# Mutating a minibinder against a Lactobacillus S-layer protein

The target is an S-layer protein C-terminal domain-containing protein from Lactobacillus, and the sequence here may be just one domain of it.

Target sequence: MRFRLNTAVLRGGFFYDENGKSLGEKYYAYRAVTVNQSPITINGAKFYKLADRDAYIKVTNISGQGRVLKRNAYIYSTSKKRTTHNGAWKLYKGSTVTTYGGSYKFKNGKRYYRIGGPAKQYVRTSNFN

Its site is built mostly from strands and loops. It includes the aromatic Tyr28, Tyr30, Tyr104, Phe106 and Tyr122, the basic Arg114 and Lys120, and the smaller Ala8, Ala32 and Pro118.

Starting binder: GEKEEEYDEEDEEKDMKKALKDAKKEVKNFSKKDRKEFTKAYKKYGNNPEAMIQTYIKLLARQ

Folding the sequences together gives this model.
């Protein structure tokens, strides 16, 4: 019996087939999914297989992706309001933080990565390598 | 990989509302203890979708 992970996607995305081709079906952010815990590699990208379907979800939308800061950075809950991440008001140059999915475009036209799980915690993409 | 679709604050709010609606249905299949924990959180945080989604994900991982 393979281990299953009950979780939620942390960004909206597409389901993929076993060859890494989009099935054209989207899922909304925070949708519950059950996946096989061990990811697989398809065409150089990592995916979780859904436990109950022949469909795959990019690992970056569930477990995220480590990114390294190239400068100190504040964390935002909105484009104009700061917040914390793990109790800290800033992240430090050279540290690694997990980002989920791709970037978010805010109304100010600037792009941010989400670093909180469901928490509204975003960091400007310009602060990363 | 496929080109990332544009995704903004409005999309996230829409997704959170949909996810909470679906979470209320999914929680019915959780243990009695977890169902009570979700209801208690909802009474406390019901108009804060971020807090409710955090609670849901925690409970989901315990299933």
């Amino acid at each position: 019996m393979r281990f299953r992970l009950n979780t939620a996607v942390l960004r909206g995305g597409f389901f993929y087939d076993e060859n890494g081709k989009s099935l054209g079906e989207k899922y909304y952010a925070y949708r519950a999914v059950t996946v096989n815990q061990s990811p697989i590699t398809i065409n150089g990208a990592k995916f979780y297989k859904l436990a109950d379907r022949d469909a795959y979800i990019k690992v970056t939308n569930i477990s995220g992706q480590g990114r390294v800061l190239k400068r100190n950075a504040y964390i935002y809950s909105t484009s104009k309001k700061r917040t914390t991440h793990n109790g800290a008001w800033k992240l430090y140059k050279g540290s690694t933080v997990t980002t989920y999915g791709g970037s978010y475009k805010f109304k100010n036209g600037k792009r941010y990565y989400r670093i909180g799980g469901p928490a509204k915690q975003y960091v400007r993409t310009s602060n990363f390598n | 990989g496929e080109k990332e679709e544009e995704y903004d604050e409005e999309d996230e709010e829409k997704d959170m509302k949909k996810a909470l609606k679906d979470a209320k249905k999914e929680v019915k299949n959780f243990s009695k203890k977890d169902r009570k924990e979700f209801t208690k959180a909802y009474k406390k945080y019901g108009n804060n979708p971020e807090a409710m989604i955090q609670t849901y994900i925690k409970l989901l991982a315990r299933q």

This 63-residue minibinder meets the site with an acidic N-terminal loop, helix 1 and helix 3. All structures and changes in binding described here come from computation, not experiment.

Each mutant is compared with the parent sequence, meaning the best design so far, which is replaced only when a mutant outperforms it. Mutated residues always belong to the binder, and the partners they touch belong to the target.

## Glu4Leu

Glu4, in the N-terminal loop, only grazes the target's Arg11. The leucine mutant performs on a par with the parent sequence in silico. Leu4 brushes Phe14 instead, and the binder's Ile53 loses contact with Pro118. Trading one marginal contact for another apparently matters little.

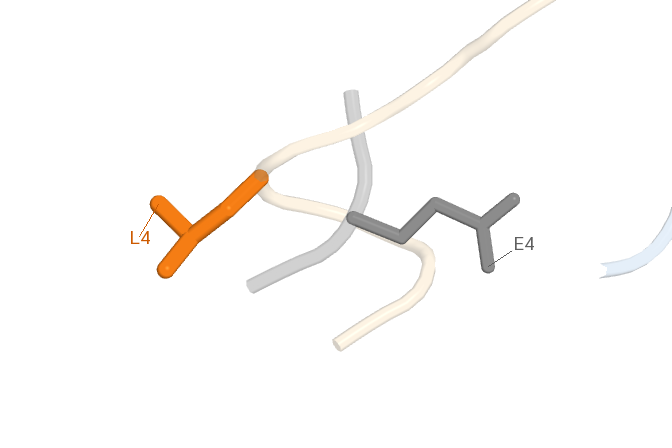
Glu4Leu, with the old binder laid onto the new pose and no target residue near enough to draw; close-ups show old side chains in gray, new ones in orange and target residues in blue. Only one of the repeated predictions is pictured each time, with dashes for its possible hydrogen bonds; the text goes by what most predictions agree on, which may be fewer bonds.

## Lys18Asn + Ile53Val

Lys18 in helix 1 rests against Tyr28, while Ile53 in helix 3 lies on Tyr30 and Pro118. Together, the mutations underperform in silico. Asn18 has no stable partner, and Val53 keeps Tyr30 but loses Pro118. Both side chains are shorter, so lost reach at either position could be responsible.

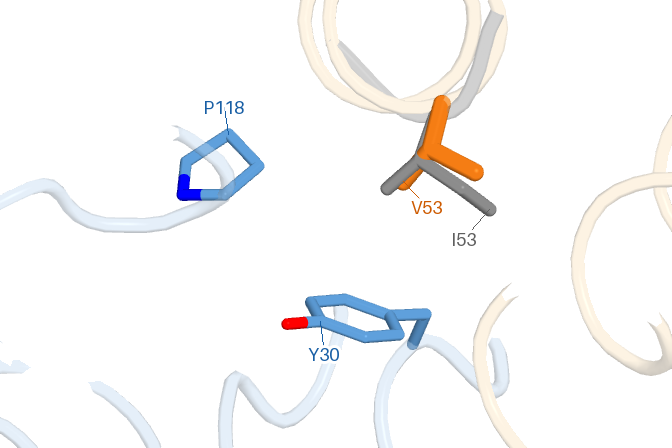
Ile53Val with the target's Tyr30 and Pro118.

## Ile57Ala + Leu60Lys

Farther along helix 3, Ile57 contacts Ala8 and Pro118, and Leu60 covers Thr7 and Ala32. This mutant underperforms by a wide margin in silico. Its placement on the target is too uncertain to describe contacts. Removing nonpolar bulk and putting a charge against a largely nonpolar patch are both plausible causes.

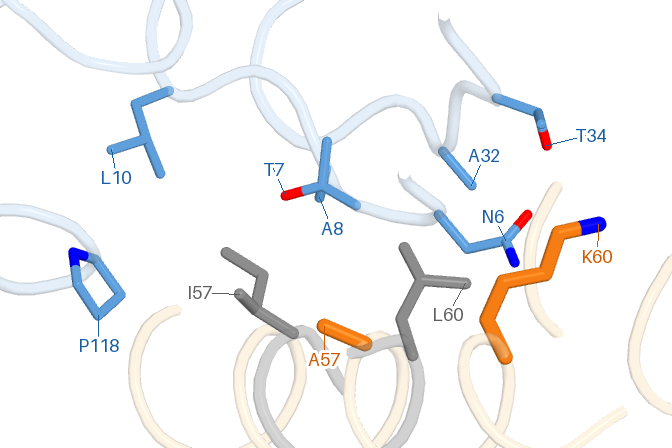
Ile57Ala and Leu60Lys near the target's Thr7, Ala8, Ala32 and Pro118.

## Glu13Leu

Glu13 in helix 1 makes only glancing contact with Lys120. In silico, leucine leaves performance about the same. Leu13 finds no lasting partner, and the pose shifts: the binder's Tyr7 trades Arg11 for Phe106 and Tyr122, while its Glu12 gains Lys120 but loses packing on Tyr104 and a hydrogen bond to Tyr30. These gains and losses may cancel.

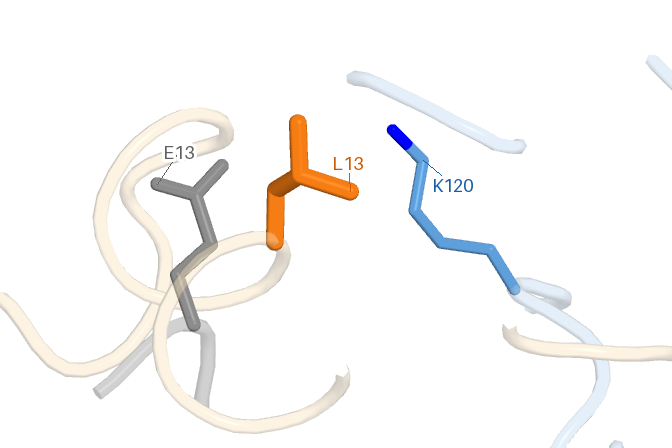
Glu13Leu with the target's Lys120.

## Met16Ile + Leu60Met

Met16 in helix 1 leans on Tyr30, and Leu60 sits over Thr7 and Ala32. The pair badly underperforms the parent sequence in silico. Ile16 still touches Tyr30. Met60 keeps Ala32 but exchanges Thr7 for Asn6, where it also makes a backbone hydrogen bond. The contacts do not explain so large a drop, though both mutations change shape while staying nonpolar, which suggests that hydrophobicity alone is not enough.

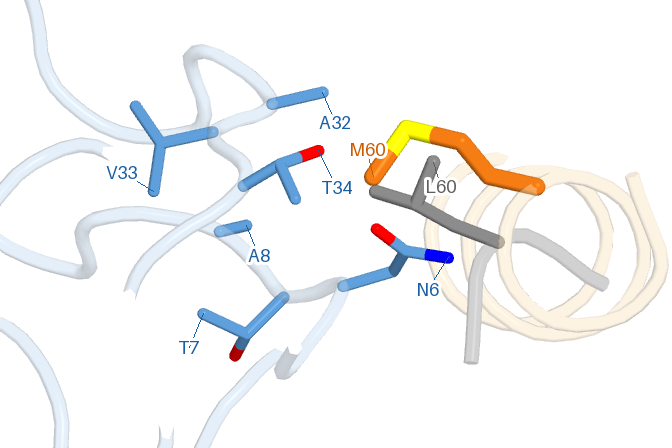
Leu60Met near the target's Asn6, Thr7 and Ala32.

## Met16Gln + Ala19Met

Met16 touches Tyr30, and Ala19, one helical turn away, nestles against Tyr28 and Tyr30. The mutant underperforms in silico. Both new residues contact Tyr30, but Met19 loses Tyr28; elsewhere, the binder's Glu5 picks up Gly13. Methionine may be too large for the space alanine occupies, although Gln16 could share the blame.

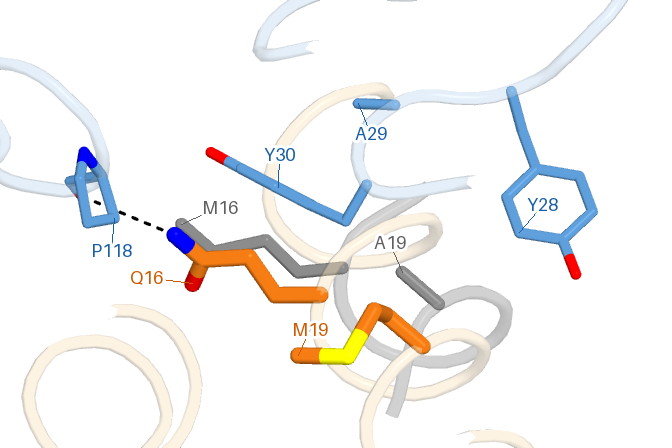
Met16Gln and Ala19Met with the target's Tyr28, Ala29, Tyr30 and Pro118.

## Glu2Arg + Glu4Arg

These loop glutamates make faint contacts, Glu2 with Ser22 and Glu4 with Arg11. Reversing both charges makes no appreciable difference in silico. Arg2 has no consistent partner and Arg4 just skims Phe14, so in this pose the tip of the loop seems too loosely engaged for charge to count much.

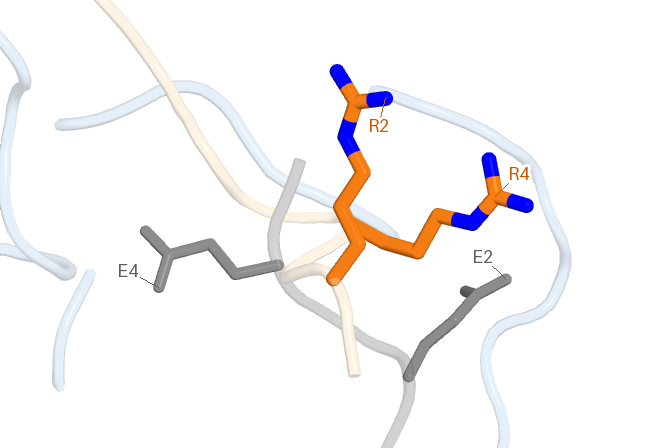
Glu2Arg and Glu4Arg, with the old binder laid onto the new pose and no target residue close enough to draw.

## Ile53Glu

Ile53 spans the rings of Tyr30 and Pro118. With glutamate here, the design underperforms severely in silico. Glu53 retains only Tyr30; the binder's Glu12 gains packing on that tyrosine, and its Ala19 loses Tyr28. This single mutation isolates position 53 as important, probably because a carboxylate is costly to shield from water and fits the two rings poorly.

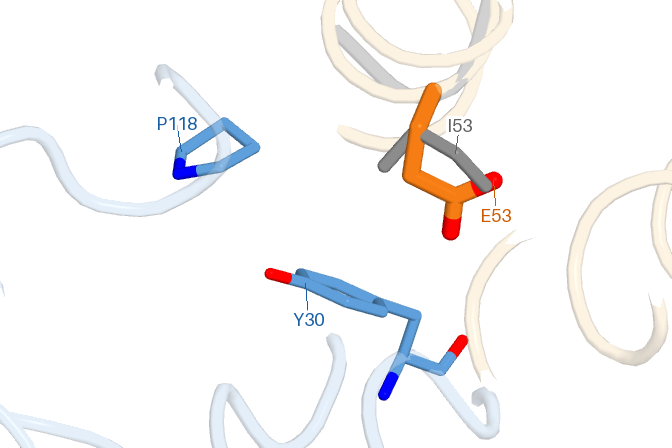
Ile53Glu with the target's Tyr30 and Pro118.

## Gln54Tyr + Ile57Leu

Gln54 and Ile57, both in helix 3, share Pro118 as a partner, and Ile57 also reaches Ala8. In silico, the double mutant underperforms. Both replacements stay on Pro118, but Leu57 no longer touches Ala8. Moving the side-chain branch may spoil that fit, though the bulky Tyr54 cannot be ruled out.

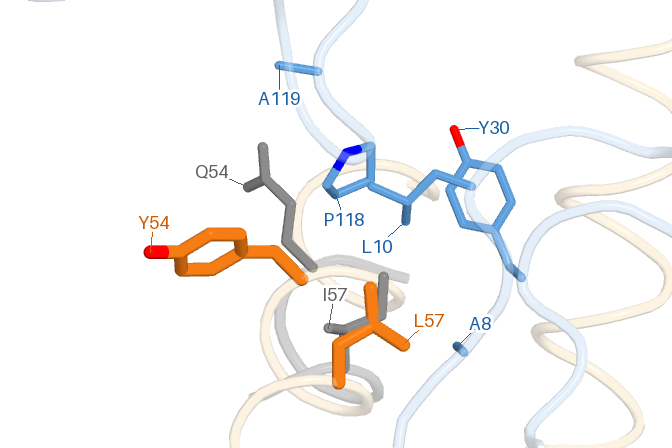
Gln54Tyr and Ile57Leu near the target's Ala8, Pro118 and Ala119.

## Asp15Met + Glu50Asp

Asp15 in helix 1 lies against Tyr28 and Ala29 and hydrogen-bonds to the Ala29 backbone. Glu50 in helix 3 runs along Pro118, Ala119 and Lys120, bonding to the Lys120 backbone. The mutant roughly matches the parent sequence in silico.

Asp50 preserves the glutamate's contacts, while Met15 gives up the hydrogen bond and adds Tyr30. Elsewhere, the binder's Ala19 and Asp22 lose Tyr28, its Tyr7 bonds to the Gly12 backbone, and its Glu12 packs against Tyr30 and switches a hydrogen bond from Tyr122 to Tyr104. The exchanges appear to balance.

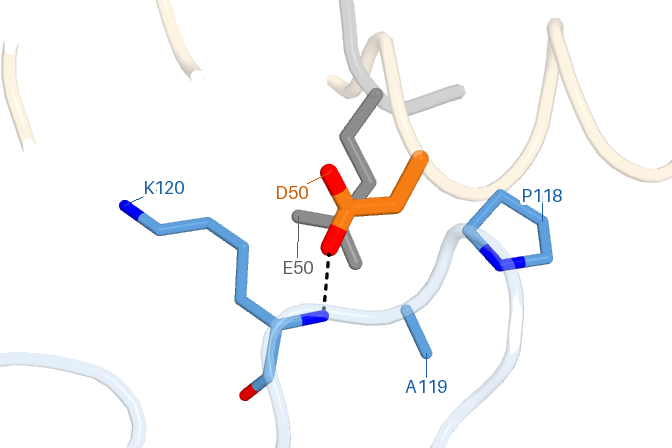
Glu50Asp with the target's Pro118, Ala119 and Lys120.

## Glu2Leu

Glu2, near the binder's N-terminus, lightly brushes Ser22. The leucine mutant outperforms in silico and becomes the parent sequence. Leu2 itself only grazes Tyr16, but the binder's Glu12 gains packing on Tyr30 and a hydrogen bond to Tyr104. The benefit may be indirect, through the way the loop settles. The contacts do not fully explain it, since the same Glu12 gains brought no net improvement in the previous mutant.

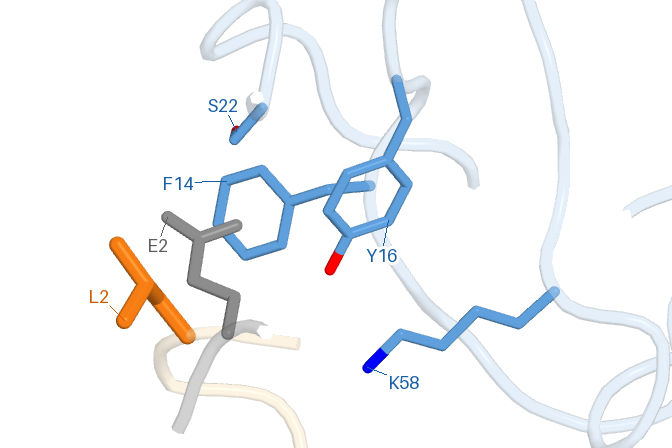
Glu2Leu near the target's Phe14, Tyr16, Ser22 and Lys58.

## Glu4Phe + Ala19Met

In the new parent sequence, Glu4 hydrogen-bonds to Tyr16 and the Phe14 backbone and forms a salt bridge with Lys58. Ala19 still sits against Tyr28 and Tyr30. This combination greatly underperforms in silico.

Phe4 replaces the polar bonds with packing on Phe14 and Lys26. Met19 again loses Tyr28, as do the binder's Lys18 and Asp22, and its Glu50 loses Pro118. New contacts from the binder's Tyr7 and Asp15 do not compensate. Crowding at position 19 would fit both Met19 mutants, but losing the now-engaged Glu4 may also be costly.

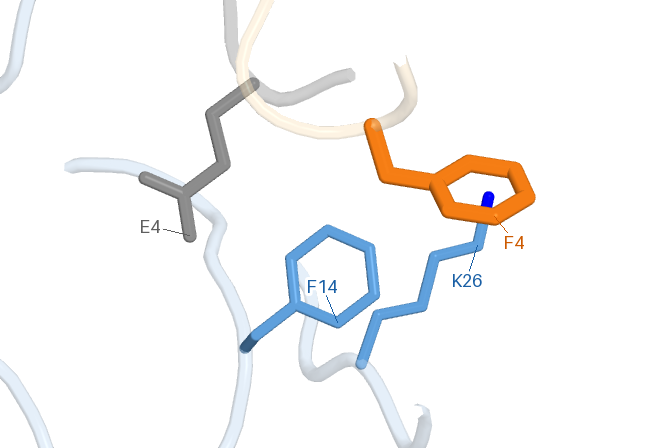
Glu4Phe with the target's Phe14 and Lys26, the old binder laid onto the new pose.

## Ala19Val + Ile53Tyr

Ala19 and Ile53 approach Tyr30 from different helices, with Ala19 also touching Tyr28 and Ile53 touching Pro118. In silico, the mutant underperforms drastically, and no reliable binding pose emerges. Both mutations add bulk around the same tyrosine, so either could prevent the helices from seating.

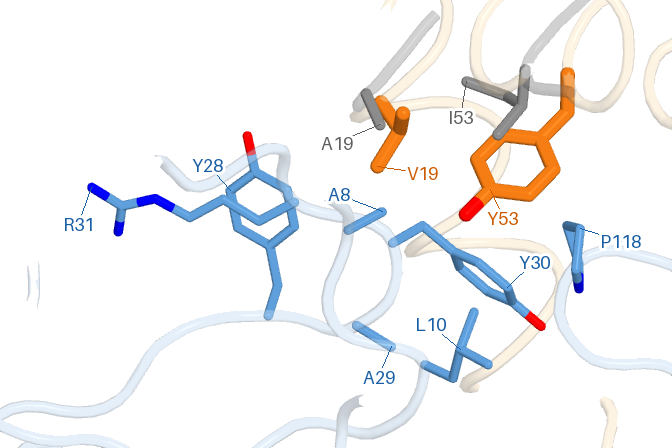
Ala19Val and Ile53Tyr near the target's Tyr28, Tyr30 and Pro118.

## Lys3Tyr

Lys3, in the loop, has no regular partner on the target. Tyrosine neither outperforms nor underperforms it in silico. Tyr3 does settle against Phe14 and Lys26, but added contact on a flexible segment may only repay the cost of holding that segment still.

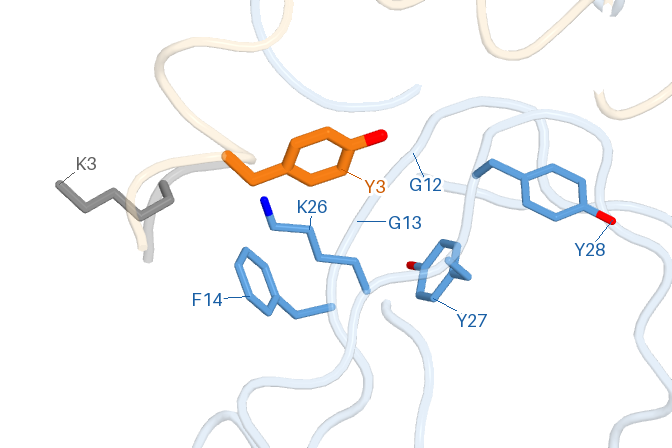
Lys3Tyr near the target's Phe14, Lys26 and Tyr28, with the old binder laid onto the new pose.

## Glu9Lys + Met16Lys

Both positions lie in helix 1, where Glu9 touches Phe106 and Met16 now contacts Pro118 as well as Tyr30. The mutant outperforms the parent sequence in silico, and both mutations are carried forward.

Lys9 keeps Phe106, adds Tyr122 and hydrogen-bonds to the Ser77 backbone. Lys16 stays on Tyr30 and bonds to the Pro118 backbone. Lysine probably suits these spots because its hydrocarbon stem can lie on an aromatic ring while its amino group reaches a carbonyl. Neither mutation is tested alone, so the credit belongs to the pair.

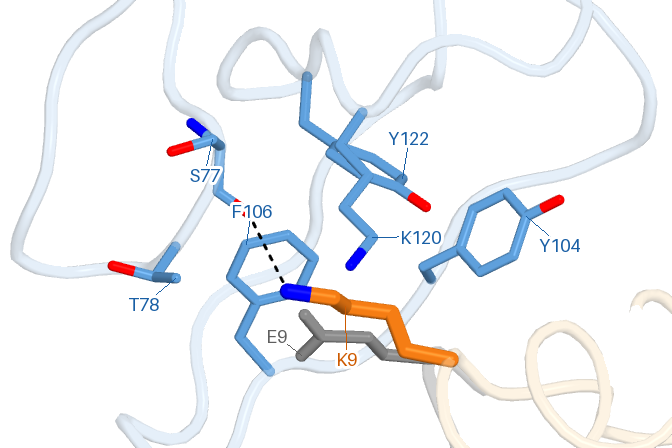
Glu9Lys near the target's Ser77, Phe106 and Tyr122.

## Glu4Met + Ile53Tyr

Glu4 now rests on Gly13 and Lys58 and hydrogen-bonds to Asn61, while Ile53 remains on Tyr30 and Pro118. The mutant underperforms heavily in silico and cannot be placed on the target with confidence. Both Tyr53 mutants share this result, which points to excess bulk there, although each carries a second mutation that could contribute.

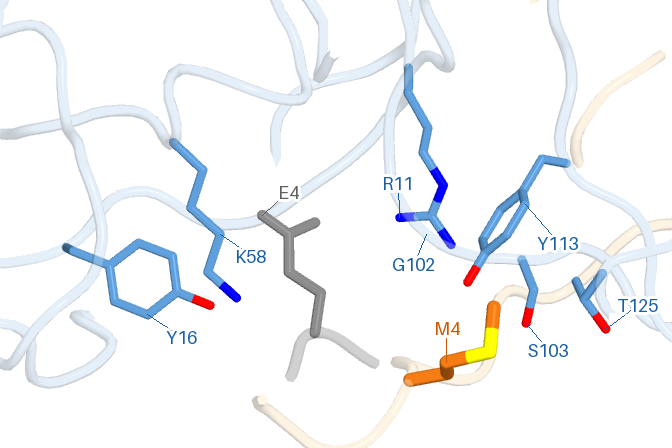
Glu4Met near the target's Arg11, Tyr16 and Lys58, with the mutant laid onto the earlier design's pose.

## Lys3Ala + Lys9Arg

Lys3 still lacks a steady partner, whereas Lys9 lies on Phe106 and Tyr122 and bonds to the Ser77 backbone. Performance in silico is essentially unchanged. Ala3 touches Phe14, and Arg9 reproduces the lysine's contacts, suggesting that either long, basic side chain can serve at position 9.

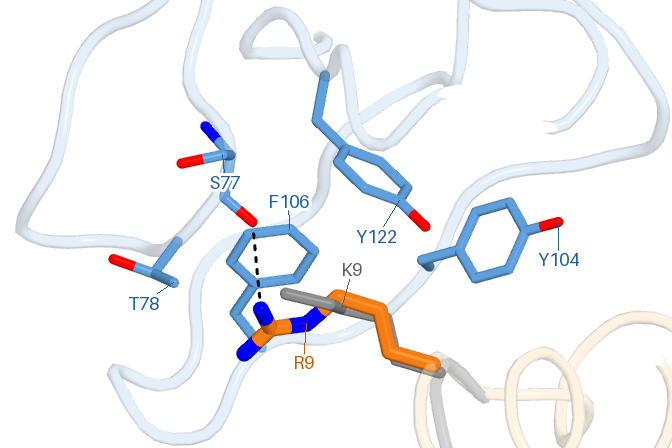
Lys9Arg near the target's Ser77, Phe106 and Tyr122.

## Glu13Asp + Leu60Phe

In this parent sequence, Glu13 forms a salt bridge with Lys120, and Leu60 covers Thr7, Ala8 and Ala32. The two mutations underperform in silico.

The shorter Asp13 scarcely reaches Lys120. Phe60 loses Ala8 but adds Val33 and Asn6, with a backbone hydrogen bond to the latter. The binder's Glu10 and Tyr56 also gain contacts, and its Glu12 shifts a hydrogen bond from Tyr104 to Tyr122. The lost salt bridge or a poorer fit at position 60 may outweigh these additions.

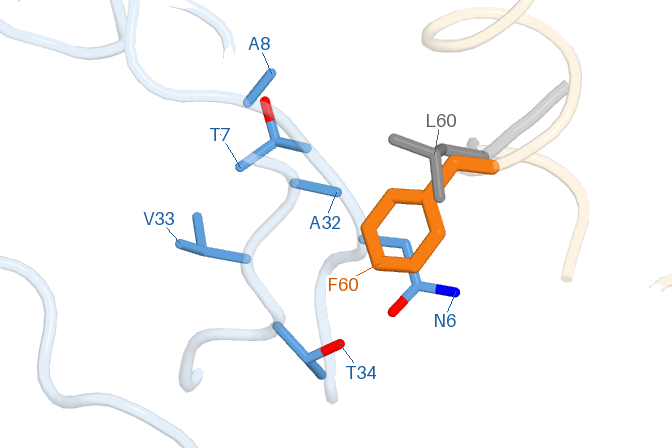
Leu60Phe near the target's Asn6, Thr7, Ala8, Ala32 and Val33.

## Asp8Val

Asp8, just before helix 1, is at the edge of contact with Tyr104. Valine underperforms it in silico. Val8 touches Tyr104 just as faintly, so the contacts offer no explanation. Aspartate often caps the start of a helix, and valine's inability to do so is one possible reason.

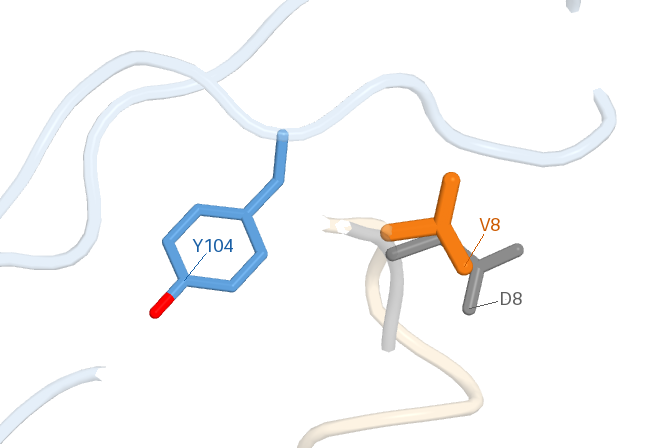
Asp8Val with the target's Tyr104.

## What the target wants from a binder

The best design overall is Glu2Leu + Glu9Lys + Met16Lys, which outperforms the starting binder in silico and has a confidently predicted interface.

Final binder: GLKEEEYDKEDEEKDKKKALKDAKKEVKNFSKKDRKEFTKAYKKYGNNPEAMIQTYIKLLARQ

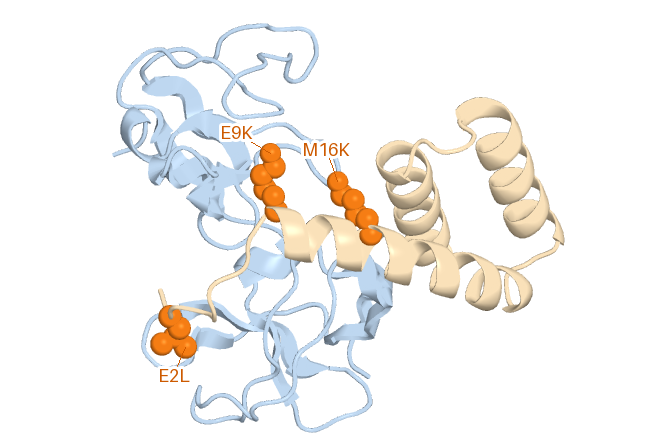
The whole final complex, with the target in pale blue, the binder in pale orange and the side chains that differ from the start as orange spheres.

The predictions favor closely fitted aliphatic side chains on helix 3: Ile53 on the target's Tyr30 and Pro118, Ile57 on Ala8, and Leu60 over Thr7, Ala8 and Ala32. Every mutant altering one of these underperforms, though only position 53 is tested alone. Acidic or bulky residues at 53 look especially unfavorable. Nearby, position 50 appears to accept either glutamate or aspartate.

On helix 1, the predictions favor a small Ala19 against the target's Tyr28 and Tyr30, with Lys18 and Asp22 also meeting Tyr28. They favor long, basic residues at positions 9 and 16, judged as a pair, where each can cross an aromatic ring and bond to the target's backbone. The binder's Glu12, never mutated, links Tyr30, Tyr104 and Arg114, and its Glu13 pairs with Lys120.

In the loop, the predictions favor Leu2 and Asp8 despite their slight contacts, and position 3 is permissive. The binder's Tyr7, also never mutated, rests on Arg11, Gly12 and Tyr104. Glu4 is replaceable at first but may be worth keeping once it makes polar bonds. Above all, the predictions argue against crowding the target's Tyr30, burying an acid beside it, or adding bulk simply to make more contacts.